Fitting a minibinder to Blastococcus heme oxygenase

This site poses a problem of mixed chemistry. Its helices present leucine, phenylalanine and exposed glycine backbone alongside histidines, a glutamate and several arginines. A binder has to cover greasy surface while accommodating the charged groups around it.

The target is a heme oxygenase from Blastococcus: MADVLRLLRTGTADGHQDVERTLDLLDPALSRRRLTAVLARMHGFWGAAEAGLEEWARWSPADAAAVDWPRRRRAGLFATDLQVLGGEAAEGAPDLAPVNGTDEALGRLYVLEGSTLGGVFIDRHLAGLPEFAGVRLRCFSPYGSETGAMWHAFRRAARDRVAAGGDADAMVASARDTFGALAHWCRPAAVAA

The starting binder has 63 residues: VRILFLLAAIVQTSDLEKALDRVDRLGRKYPSLTKDQVAFMRELVTEYVEAGEDDDDDDDDDD

Structure prediction before any mutation:
């Protein structure tokens, strides 16, 4: 059986690139307005994405515990950071399917959790921009020094799920759909000045 | 430079040398990455790969 993490990586490479093109957060000319617009979209996305995961966790509590789902909530951090920036919640909702099972949940979590490693880099970049002096955001790197450990624990949970009979194709499809929904939802922020 | 999800893909490699080679290739590919940014990315990748040392038996390089 092929390693599910390799399938996730290769199966989402184009979706990953689409999101990266949309959310160019390392632009040295990044403005507070553009960051606020991006965070408004990300707040809306994480809110909707995690609502589906909360529904799944209610119906599959043992599976949610196995991936340490409660510790991985970030929607509140996006909401708080948006308030710090003085931004408003985005209107509308992203087009996200329900999370129908654990394989779909882990596929979605792959996308959400994968952003935390680059989040440390984004925090460092923002700290070097004079416009953001004194601004401290929490949503990009919620785990601090535990970021690597949290990522590796997720990887283990995904591998364990497939080893126990989980559907790797469903997991990859869910990750692809999540990346696509994120890129589409965040596209208005890419044109904000 | 597009970084938010890229580090997750790089650290899925269990081999630190390969992961650092990928970071160095990114530095050459993207002129907007400064030398200091590449050095910081190397530090992060090292930390993340080493945090996964307990996972070496479960890593994708078993075969």
């Amino acid at each position: 059986m092929a390693d599910v993490l390799r399938l996730l990586r290769t199966g989402t490479a184009d979706g990953h690139q689409d999101v990266e093109r949309t959310l160019d957060l390392l632009d040295p000319a990044l403005s507070r307005r553009r960051l606020t617009a991006v965070l408004a979209r990300m707040h809306g996305f994480w809110g909707a994405a995690e609502a589906g995961l909360e529904e799944w966790a209610r119906w599959s509590p043992a599976d949610a515990a196995a991936v340490d789902w409660p510790r991985r909530r970030r929607a509140g951090l996006f909401a708080t950071d948006l308030q710090v920036l003085g931004g408003e919640a985005a209107e509308g909702a992203p087009d996200l399917a329900p999370v129908n099972g654990t394989d779909e949940a882990l596929g979605r979590l792959y996308v959400l959790e994968g952003s935390t490693l680059g989040g440390v880099f984004i925090d460092r970049h923002l700290a070097g921009l004079p416009e953001f002096a004194g601004v401290r955001l929490r949503c990009f790197s919620p785990y601090g020094s535990e970021t690597g450990a949290m990522w590796h624990a997720f990887r283990r949970a995904a591998r364990d799920r497939v080893a126990a009979g989980g559907d790797a194709d469903a997991m990859v499809a869910s990750a692809r759909d999540t990346f696509g929904a994120l890129a589409h939802w965040c596209r208005p922020a890419a044109v904000a000045a | 430079v597009r970084i938010l999800f890229l580090l997750a893909a790089i650290v899925q490699t269990s081999d630190l040398e390969k992961a650092l080679d990928r970071v160095d290739r990114l530095g050459r590919k993207y002129p907007s990455l400064t030398k200091d940014q590449v050095a910081f990315m190397r530090e992060l990748v090292t930390e993340y790969v080493e945090a996964g040392e307990d996972d070496d038996d479960d890593d994708d390089d078993d075969d």

All structures and binding effects here are computed estimates that only experiments could confirm. Each variant is compared with the baseline, the best design so far. Swaps always refer to the binder, and target residues are identified as such.

1. What does E47P, in the binder's third helix, do?

Result: The swap is predicted to be harmful. E47 has no steady target contact to lose, yet the variant cannot be placed with confidence. Proline lacks the backbone NH that a helix needs, so it probably disturbs the helix that carries several interface residues.

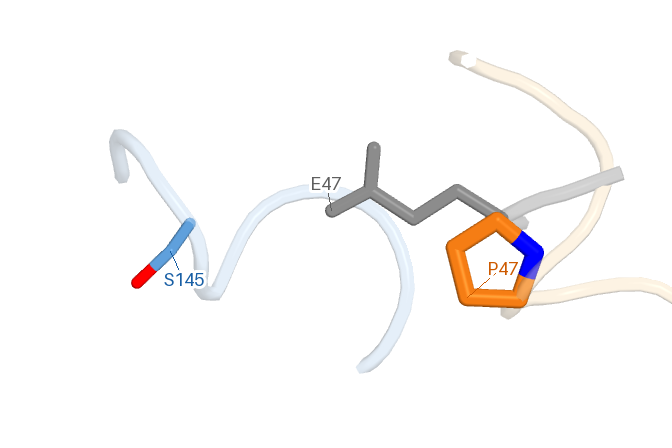
E47P near target S145, with the old side chain gray, the new one orange and target residues blue. Throughout, dashed lines are the polar contacts of just the one model drawn; only those that persist from model to model count as bonds in the text.

2. How does the binder fare with Q12Y, just past the first helix, and L44F, in the third?

Result: The modelled interface deteriorates sharply, leaving no reliable pose. In the baseline, Q12 lies against target R9 and W151 and hydrogen-bonds to target Y110 and R155, while L44 rests on target V120 and F121. Either new ring could crowd its surroundings, but their effects cannot be separated.

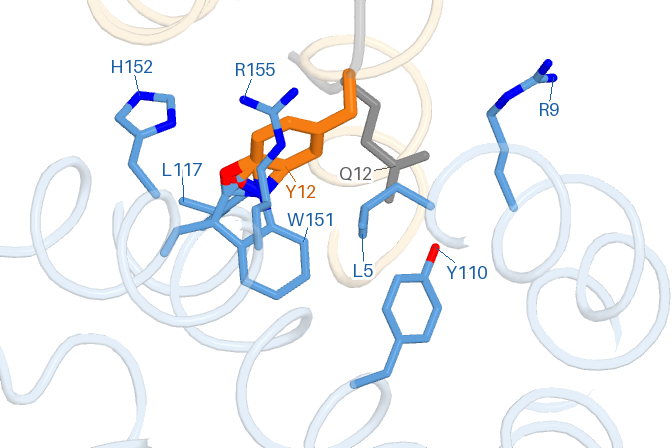
Q12Y among target residues including R9, Y110, W151 and R155.

3. What follows from V1T at the N-terminus, F5K in the first helix and F40L in the third?

Result: The trio is predicted to be severely damaging, and the binder's placement becomes uncertain. V1 normally touches target L26, F40 covers target F121 and R124, and F5 sits in a largely nonpolar pocket that includes target V19, V111, F179 and L182. Burying a lysine charge there may be costly, although either other swap could contribute.

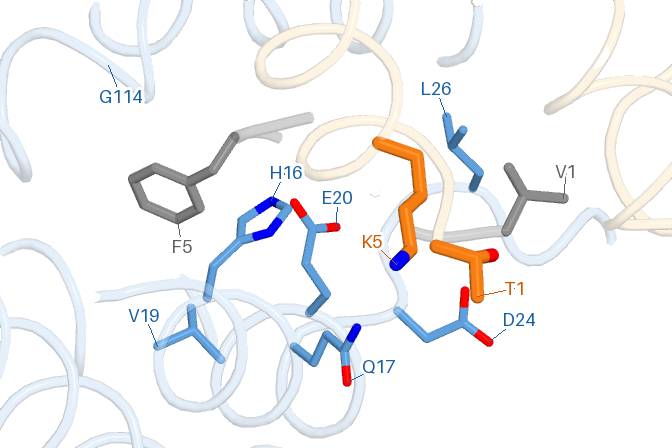
F5K and V1T near target H16, V19, E20 and L26, with the variant laid onto the earlier pose.

4. What happens when F5Q is paired with D59F, in the acidic tail?

Result: The modelled interface improves, and both swaps enter the baseline. The pose shifts, with Q5 lying against target A13 and H16 outside the pocket F5 occupied, while its backbone still hydrogen-bonds to target E20. F59 reaches target R9, where D59 had no steady partner, and binder L4 gains contact with target L26. Neutral glutamine may suit this more polar position, but neither swap can take sole credit.

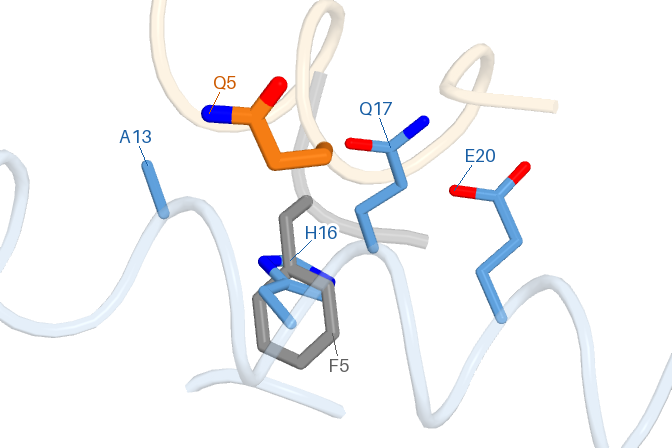
F5Q near target A13, H16, Q17 and E20, with the old binder laid onto the new pose.

5. What is the effect of L7I in the first helix together with Y48F in the third?

Result: The pair is predicted to diminish binding greatly, and no dependable pose emerges. Both original residues contact target L117, and Y48 also meets target G148 and W151. Isoleucine branches closer to the backbone than leucine, and phenylalanine lacks tyrosine's hydroxyl, but the contacts do not explain so large a loss.

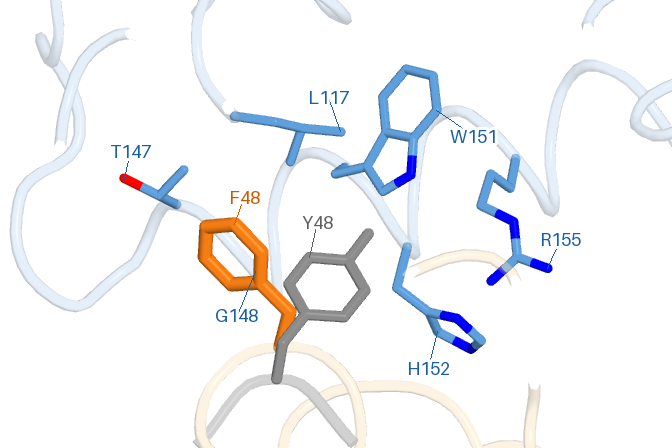
Y48F near target L117, G148, W151 and H152.

6. How do L4R in the first helix and L44Q in the third affect the design?

Result: They are predicted to be very harmful, with no trustworthy placement for the binder. Baseline L4 nestles among target E20, L26, G118, F121 and I122, and L44 covers target L117 and V120. Both swaps put polar groups against mostly greasy surface, probably sacrificing hydrophobic packing.

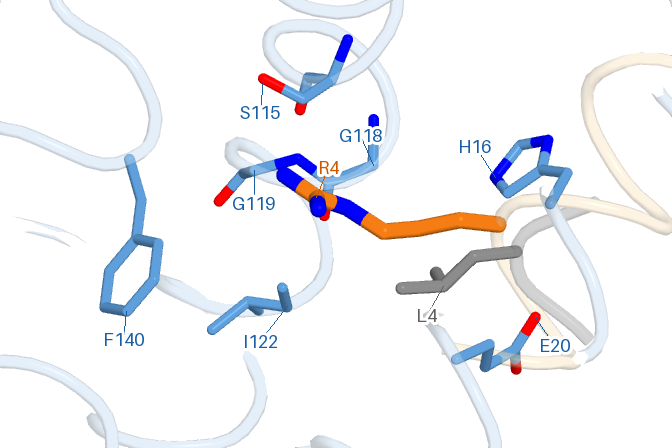
L4R near target E20, G118 and I122, with the variant laid onto the earlier pose.

7. What does R2G do in the loop before the first helix?

Result: The modelled interface deteriorates. R2 leans on target Q17, whereas glycine only grazes target Q17 and E20. Lost side-chain contact and a floppier backbone may outweigh the new salt bridges from binder D57 to target R155 and R159.

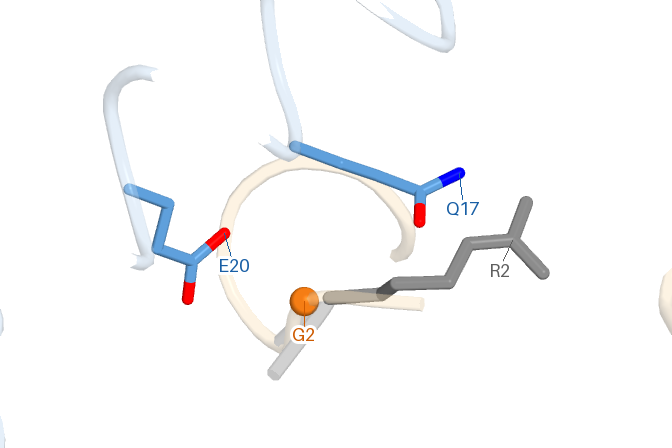
R2G beside target Q17 and E20.

8. How does L33I, in the loop before the third helix, fare?

Result: This swap is predicted to diminish binding. L33 touches target F121, but I33 has no lasting contact. Binder Q37 also loses its hydrogen bond to target H125, and binder Y48 parts from target W151. The two isomers are similarly greasy, so shape is the likely difference.

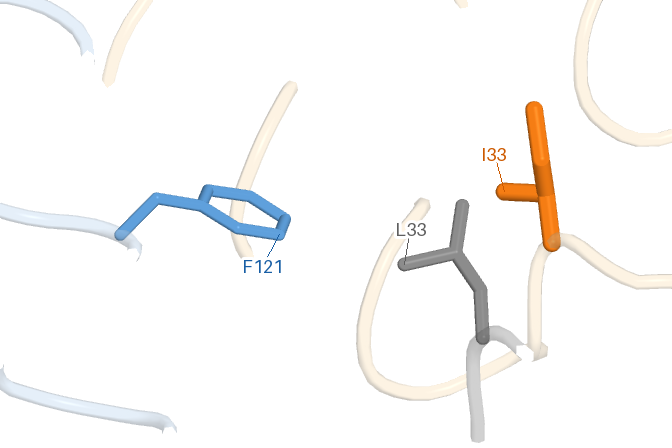
L33I near target F121.

9. What comes of combining Q12Y with F40D?

Result: The combination is predicted to be highly damaging, and the pose is left unresolved. Q12 contacts target R9 in the baseline, while F40 spreads over target V120, F121 and R124. Aspartate might pair with R124 but cannot replace a ring's nonpolar cover. Tyrosine at position 12 is also suspect, given variant 2, though neither variant isolates it.

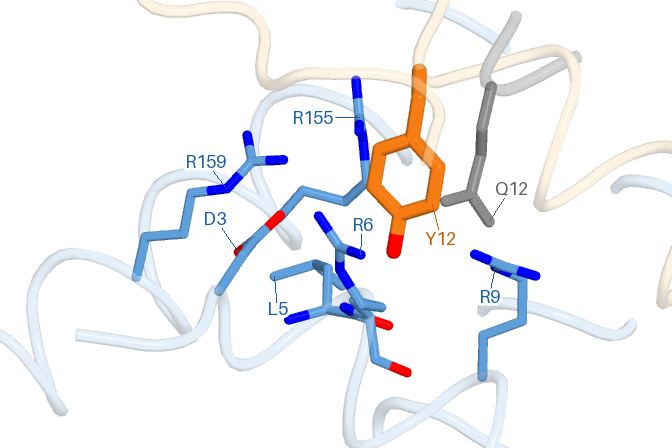
Q12Y near target residues including R6, R9, R155 and R159.

10. What about Q12D together with L33W?

Result: The modelled interface deteriorates markedly. Where Q12 simply touched target R9, D12 forms salt bridges with target R9 and R155 and a hydrogen bond to target W151. W33, however, loses the hold L33 had on target F121, and the bond from binder Q37 to target H125 disappears. The resemblance to variant 8 suggests that position 33 is the problem.

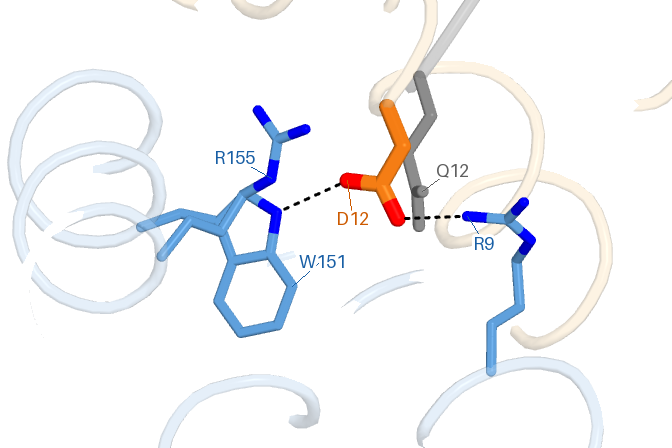
Q12D with target R9, W151 and R155.

11. How does the design respond to E47N and F59G?

Result: These swaps are predicted to be harmful. E47 only brushes target S145 and F59 rests on target R9, while neither replacement has a steady partner. Binder D55 gains a hydrogen bond to target H152. The lost ring contact may matter, as may asparagine's weaker preference for helices.

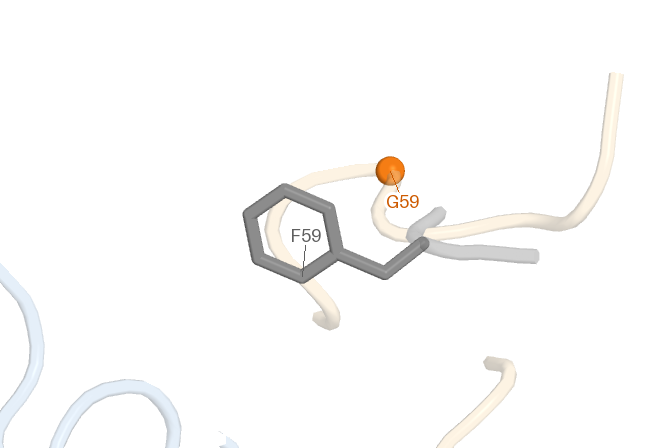
F59G, with the old binder laid onto the new pose and no target residue near enough to draw.

12. What happens if L7I is joined by E53H, just past the third helix?

Result: Predicted binding diminishes. I7 keeps the contact with target L117 and adds target F121, but H53 gives up the salt bridge from E53 to target R155. Binder L33 also leaves target F121, and binder Q37 loses its bond to target H125. Removing an acid beside an arginine is a plausible cost, though L7I may share the responsibility.

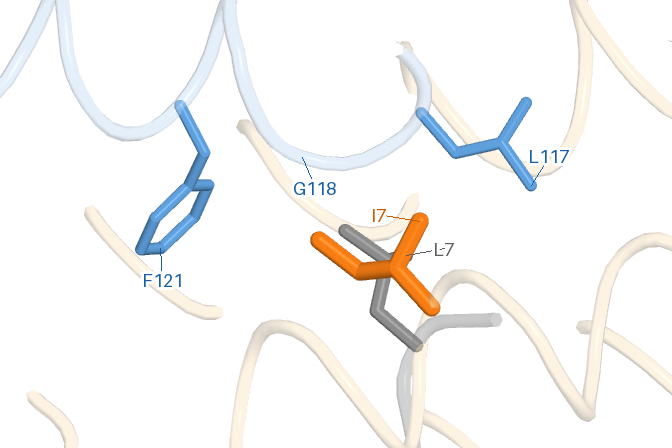
L7I near target L117, G118 and F121.

13. What does Y48T do on its own?

Result: It is predicted to be advantageous and joins the baseline. Y48 contacts target L117, G148 and W151, while T48 keeps only L117 of these, so added packing does not explain the gain. A compact side chain may simply fit more easily between the two proteins.

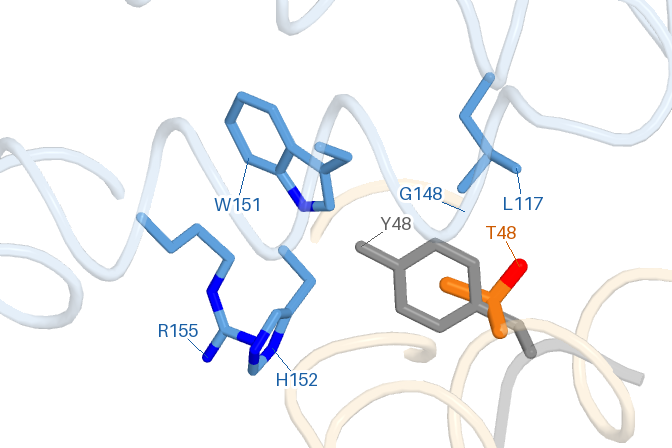
Y48T near target L117, G148, W151 and H152.

14. How do A8N in the first helix, Q12D after it and M41L in the third helix work together?

Result: The set is predicted to boost binding, and all three swaps are carried forward. A8 hardly reaches target H16, whereas N8 hydrogen-bonds to the backbone of target G114. D12 again bridges target R9 and R155 and bonds to target W151. L41 keeps methionine's contact with target F121, while binder F59 leaves target R9. The new polar bonds probably help, which supports L33W as the liability in variant 10, but no swap is isolated here.

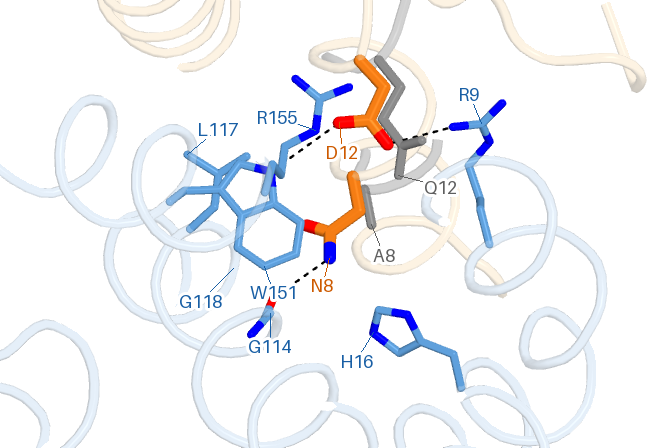
Q12D and A8N among target residues including R9, G114, W151 and R155.

15. What is the effect of D56Q in the tail?

Result: It is predicted to be harmless but offers no gain, so the baseline stands. D56 has no steady partner, and Q56 only skims target R159. Binder D12 loses its salt bridge to target R9 and binder D57 approaches the like-charged target D3, without a clear overall cost.

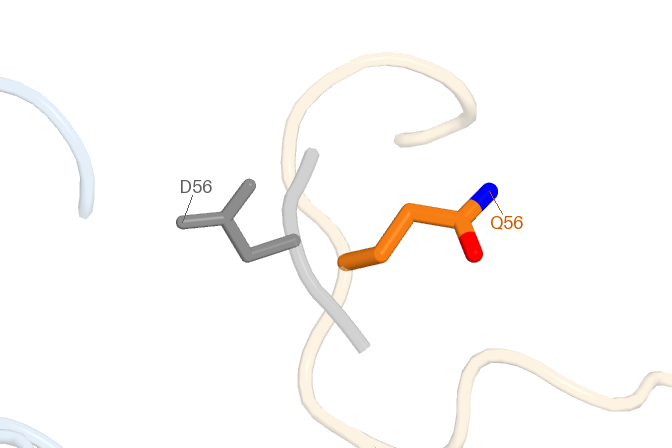
D56Q, with no target residue close enough to be shown.

The best design is variant 14, carrying F5Q, A8N, Q12D, M41L, Y48T and D59F. Its interface is confidently modelled and predicted to be far better than the starting one.

Its sequence is: VRILQLLNAIVDTSDLEKALDRVDRLGRKYPSLTKDQVAFLRELVTETVEAGEDDDDDFDDDD

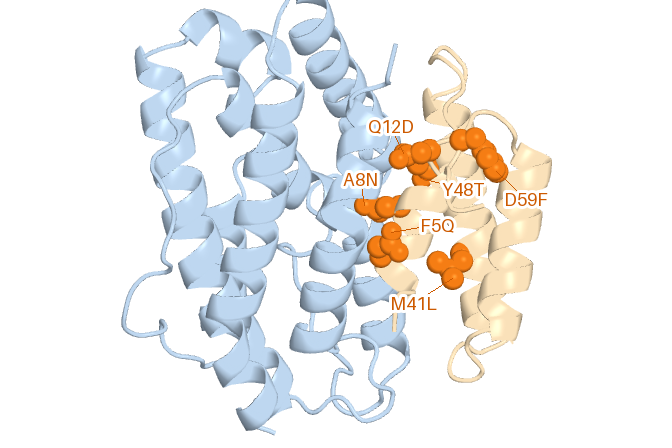
The final complex, with the target pale blue, the binder pale orange and the changed side chains as orange spheres.

The predictions favor nonpolar cover over target L26, L117, V120, F121 and I122, supplied by binder I3, L4, L7, V11, L33, F40, L41 and L44. Position 33 does best with leucine, position 48 with compact threonine, and position 2 with arginine over glycine.

Around this core, the favored design uses neutral amides at positions 5, 8 and 37 to meet target H16, G114 and H125 respectively, while the backbone of residues 3 to 5 bonds to target E20. Binder acids D12, D55 and D60 pair with target arginines R9, R155 and R156.

The predictions argue against proline in the third helix and against isoleucine or tryptophan at 33. Less certainly, since these swaps come only in combinations, they disfavor polar or charged side chains at 4, 40 and 44, lysine at 5, isoleucine at 7, tyrosine at 12, phenylalanine at 44 or 48, and loss of the acid at 53.